A phenylalanine at the end of a helix stood out in the heavily charged site on the target, a STAS/SEC14 domain-containing protein from Erythrobacteraceae. The binder was an antibody Fv, numbered sequentially along each chain. All structures and outcomes here were computed, not measured.

Target: MAITDRIVSARLNEEHGELHYRCGGLWDEHSIDELFDCLNRASEPLVRARKPIYALGDFTTAMPQVRATAEKIGAHLRNAKEFGLERMAIYGAPILMRMQYKRFAPDVNVEFFDTKGQALNWLREGR

Starting design: VH: QVQLQQSGAELVRPGTSVKISCKASGYPFTRLTIGWVKQRPGHGLEWIGDINAKNGRTNYNEKFKGKATLTADTSSSTAYMQLSSLTSEDSAVYFCATRNYLGDYWGQGTTLTVSS VL: DIQMTQSSSSFSVSLGDRTTITCKASEDISKYLAWFQQKPGNAPRLLISGTSFLDTGVPSRFSGSGSGKDYTLSITSLQTEDVATYYCQQHAGSSSTFGGGTKLEIK

## Light positions 32 and 49

The first variant had arginine in place of light Tyr32, which rested against target His76 and Asn79, and alanine in place of light Ser49, which lay against target Phe83. Its predicted affinity was seemingly lower than that of the running best, the starting design. No reliable pose emerged, and neither swap could be blamed alone.

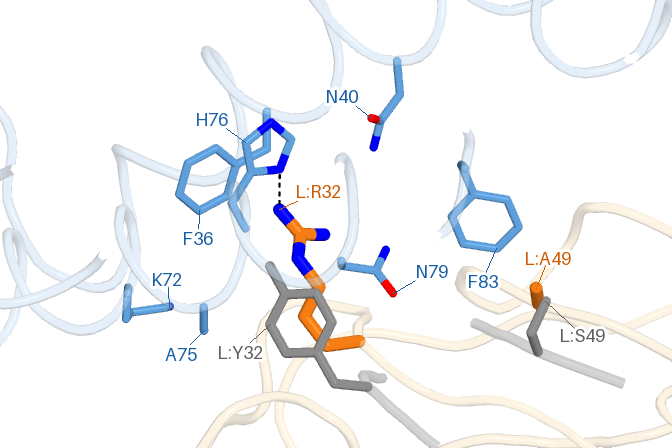
Light Arg32 and Ala49 are shown near target His76, Asn79 and Phe83, with old side chains gray, new ones orange and target residues blue. Dashes in these pictures mark polar contacts in a single prediction; the text goes by what most predictions agree on, which may be fewer bonds.

## Light position 32: glutamine

Glutamine was tried in place of the same light Tyr32. Against the running best, this variant lost heavily on predicted affinity. Its pose was uncertain, but a flexible amide probably could not replace the ring's broad contact with the target helix.

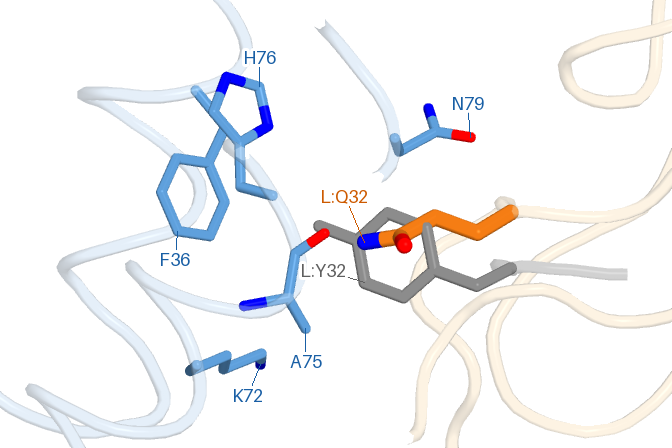
Glutamine replaces light Tyr32 near target His76 and Asn79.

## Heavy position 101: alanine

Alanine was put in place of heavy Tyr101, which lay against target Arg50, Lys51, Pro52 and Gly84 and hydrogen-bonded to Arg50 through its backbone. Predicted affinity sank far below the running best. The pose was unresolved; a methyl group was presumably too short to reach these loops.

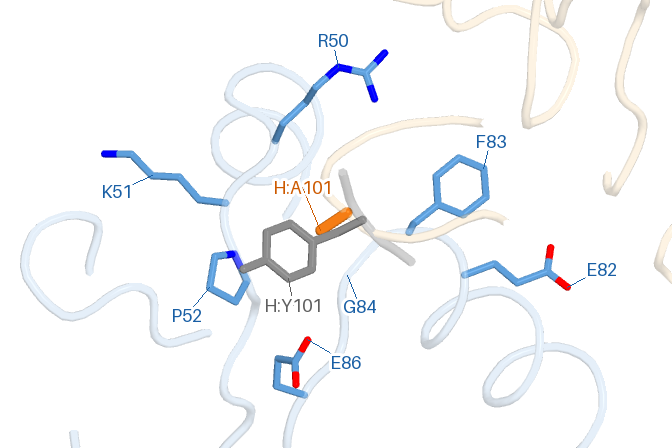
Alanine replaces heavy Tyr101 near target Arg50, Pro52 and Gly84.

## Heavy position 101: valine

Next came valine in place of that loop-contacting heavy Tyr101. It badly hurt predicted binding. Again no dependable pose formed, suggesting that a short hydrophobic branch could not substitute for reach.

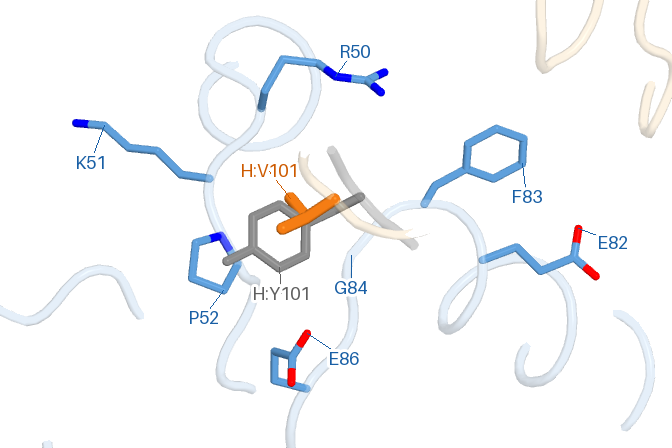
Valine replaces heavy Tyr101 near target Arg50, Pro52 and Gly84.

## Heavy position 55

Phenylalanine went in place of heavy Asn55, which grazed target Pro106 and Asp107. With this swap, the target was expected to be held more weakly. No trustworthy pose explained the loss, although a bulky nonpolar ring may suit an acidic neighbour poorly.

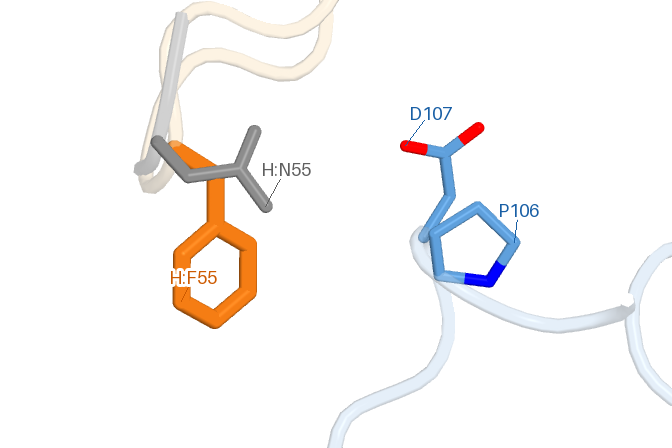
Phenylalanine replaces heavy Asn55 near target Pro106 and Asp107, with the variant laid onto the earlier design's pose.

## Heavy position 101 and light position 94

This variant had arginine in place of heavy Tyr101, at the target loops, and glutamate in place of light Ser94, which brushed target Arg78. Its affinity was estimated to be far higher, and it became the running best.

Heavy Arg101 preserved the loop packing, hydrogen-bonded to the backbone of target Arg50, and made a backbone-to-backbone bond with target Glu82. Light Glu94 still only brushed Arg78. Arginine plausibly supplied the length that alanine and valine lacked, though the paired swaps could not be credited separately.

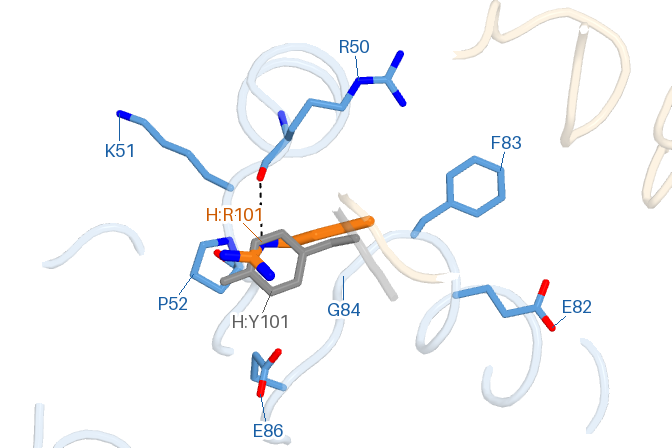
Arginine replaces heavy Tyr101 near target Arg50, Pro52, Glu82 and Glu86.

## Light positions 53 and 93

Arginine went in place of light Phe53, then against target Arg48 and Phe83, and serine in place of light Gly93, whose backbone hydrogen-bonded to target Arg78. Predicted affinity was seemingly unchanged, and neither swap was kept. Light Arg53 bonded to the backbone of target Val47 but approached the like-charged Arg50, while light Ser93 lost the Arg78 bond. Gains and losses may have cancelled.

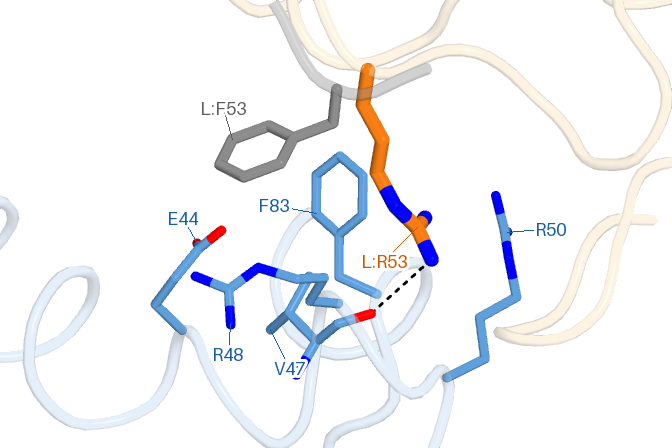
Arginine replaces light Phe53 near target Val47, Arg50 and Phe83.

## Light position 50

Tyrosine was placed at light Gly50, which made only glancing contact with target Phe83. This variant won on predicted affinity and became the running best. The ring settled against target Asn40 and Phe83, the residue hydrogen-bonded to target Asp37, and light Lys31 gained a salt bridge to that aspartate. Tyrosine probably filled space that glycine had left empty.

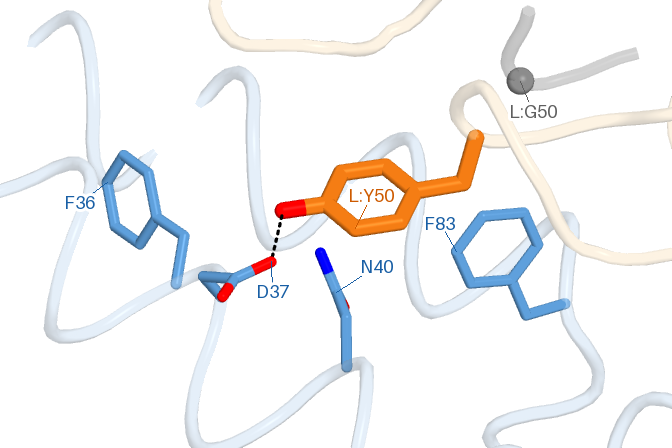
Tyrosine replaces light Gly50 near target Asp37, Asn40 and Phe83.

## Heavy position 104 and light position 50

Serine went in place of heavy Asp104, which skimmed target Arg50, and glycine in place of light Tyr50, the partner of target Asp37, Asn40 and Phe83. Predicted affinity fell below the running best, which stood. Heavy Ser104 made no lasting contact, and light Gly50 scarcely reached Phe83. Removing the ring probably contributed, although the heavy swap was not tested alone.

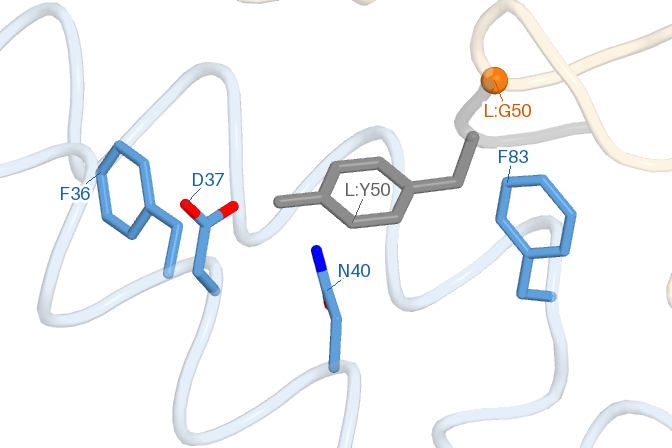
Glycine replaces light Tyr50 near target Asp37, Asn40 and Phe83.

## Light position 91

Serine was tried in place of light His91, which leaned on target Phe83 and hydrogen-bonded to target Asn79 through backbone and side chain. The swap helped predicted binding and joined the running best. Serine retained the Asn79 bonding without the Phe83 packing, while light Tyr32 gained packing on target His76. The smaller residue may have let its neighbours settle more closely.

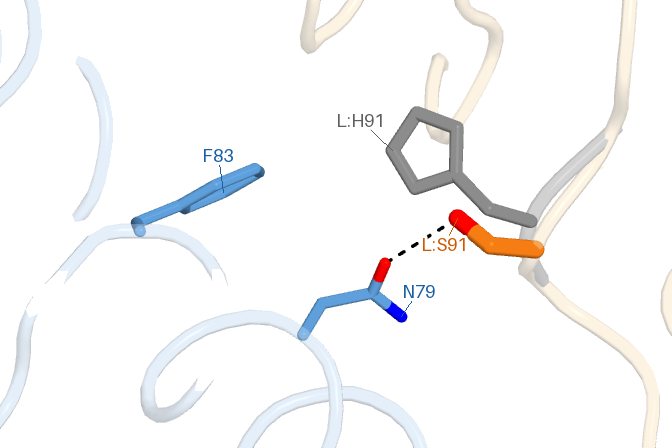
Serine replaces light His91 near target Asn79 and Phe83.

## Heavy position 27

Lysine went in place of heavy Tyr27, by then only marginally in contact with target Glu86. The target was expected to be held about equally tightly, and the swap was dropped. Lysine found no stable partner, so its charge apparently went unused.

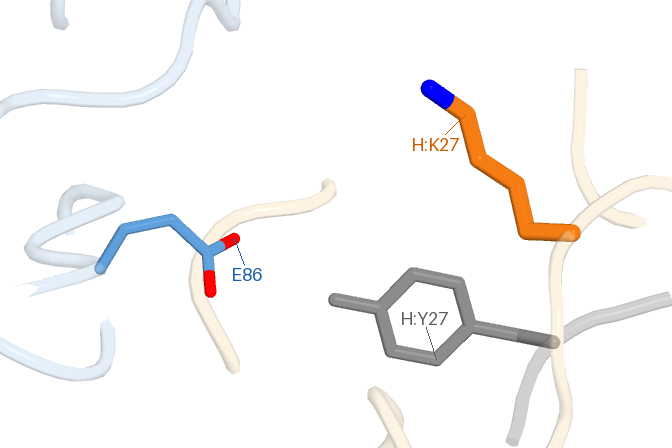
Lysine replaces heavy Tyr27 near target Glu86.

## Light position 94

Aspartate was put in place of light Glu94, which brushed target Arg78. Affinity was estimated to be close to that of the running best, so glutamate stayed. Aspartate formed a salt bridge with Arg78, but the cost of stripping water from both charges may have offset it.

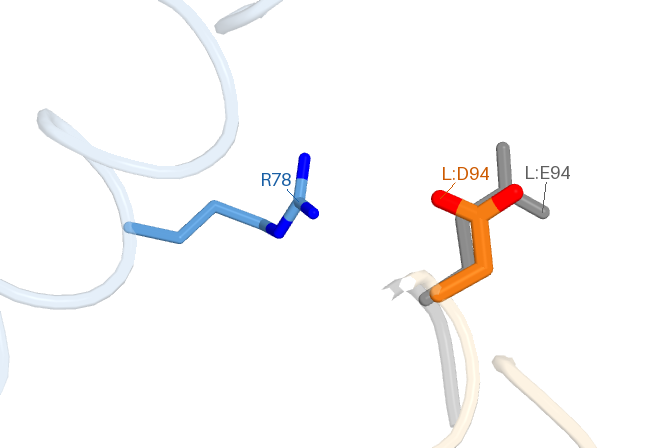
Aspartate replaces light Glu94 near target Arg78.

## Light position 32: serine

Serine went in place of light Tyr32, which now hydrogen-bonded to target Asn40 and His76 and nestled against His76, Asn79 and Phe83. Predicted affinity was seemingly far lower than that of the running best. Serine offered a hydrogen bond to Asn79 but none of the packing, suggesting that a hydroxyl without the ring was insufficient.

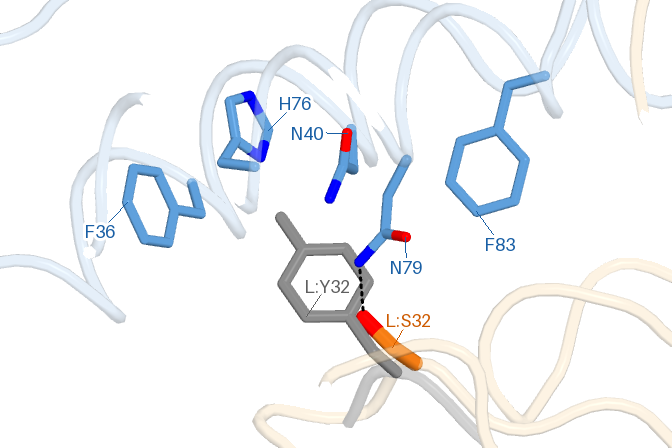
Serine replaces light Tyr32 near target Asn40, His76, Asn79 and Phe83.

## Light position 32: phenylalanine

Phenylalanine was tried in place of the same light Tyr32, with its packing and hydrogen bonds. Against the running best, this variant lost on predicted affinity. The ring lay against target Phe36, Ala75, His76 and Asn79, but the bonds to Asn40 and His76 disappeared. The loss was smaller than with serine, implying that the ring mattered most and the hydroxyl added to it.

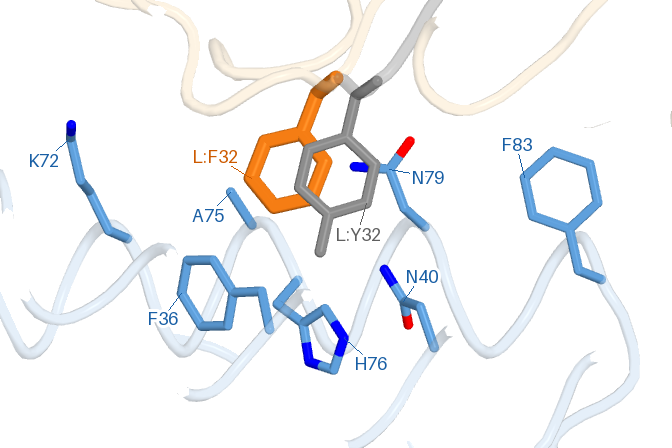
Phenylalanine replaces light Tyr32 near target Phe36, Ala75, His76 and Asn79.

## The overall best

The best design carried heavy Arg101 and light Tyr50, Ser91 and Glu94. Its predicted binding was far stronger than that of the starting design, and its interface was modelled with confidence.

Final design: VH: QVQLQQSGAELVRPGTSVKISCKASGYPFTRLTIGWVKQRPGHGLEWIGDINAKNGRTNYNEKFKGKATLTADTSSSTAYMQLSSLTSEDSAVYFCATRNRLGDYWGQGTTLTVSS VL: DIQMTQSSSSFSVSLGDRTTITCKASEDISKYLAWFQQKPGNAPRLLISYTSFLDTGVPSRFSGSGSGKDYTLSITSLQTEDVATYYCQQSAGESSTFGGGTKLEIK

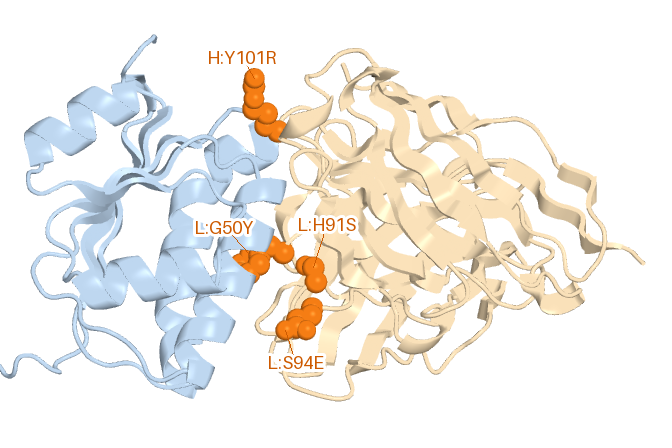
The final complex is shown with the target pale blue, the binder pale orange and side chains that differ from the start as orange spheres.

## What the target wanted

The predictions favored tyrosines at light 32 and 50, each combining ring packing around target Phe83 with hydrogen bonding, and a small polar serine at light 91 facing target Asn79. They favored a long side chain at heavy 101, where arginine ultimately rested on target Pro52 and paired with Glu86.

Complementary charges completed the modelled interface: heavy Arg31, Arg57 and Arg99 met target Glu86, Asp107 and Glu82, respectively, while light Lys31 and Asp55 met target Asp37 and Arg50. None of these binder residues was varied.

The predictions argued against replacing light Tyr32, shortening heavy 101, leaving glycine at light 50, or putting phenylalanine at heavy 55. Lysine at heavy 27 and an added salt bridge at light 94 brought no predicted benefit.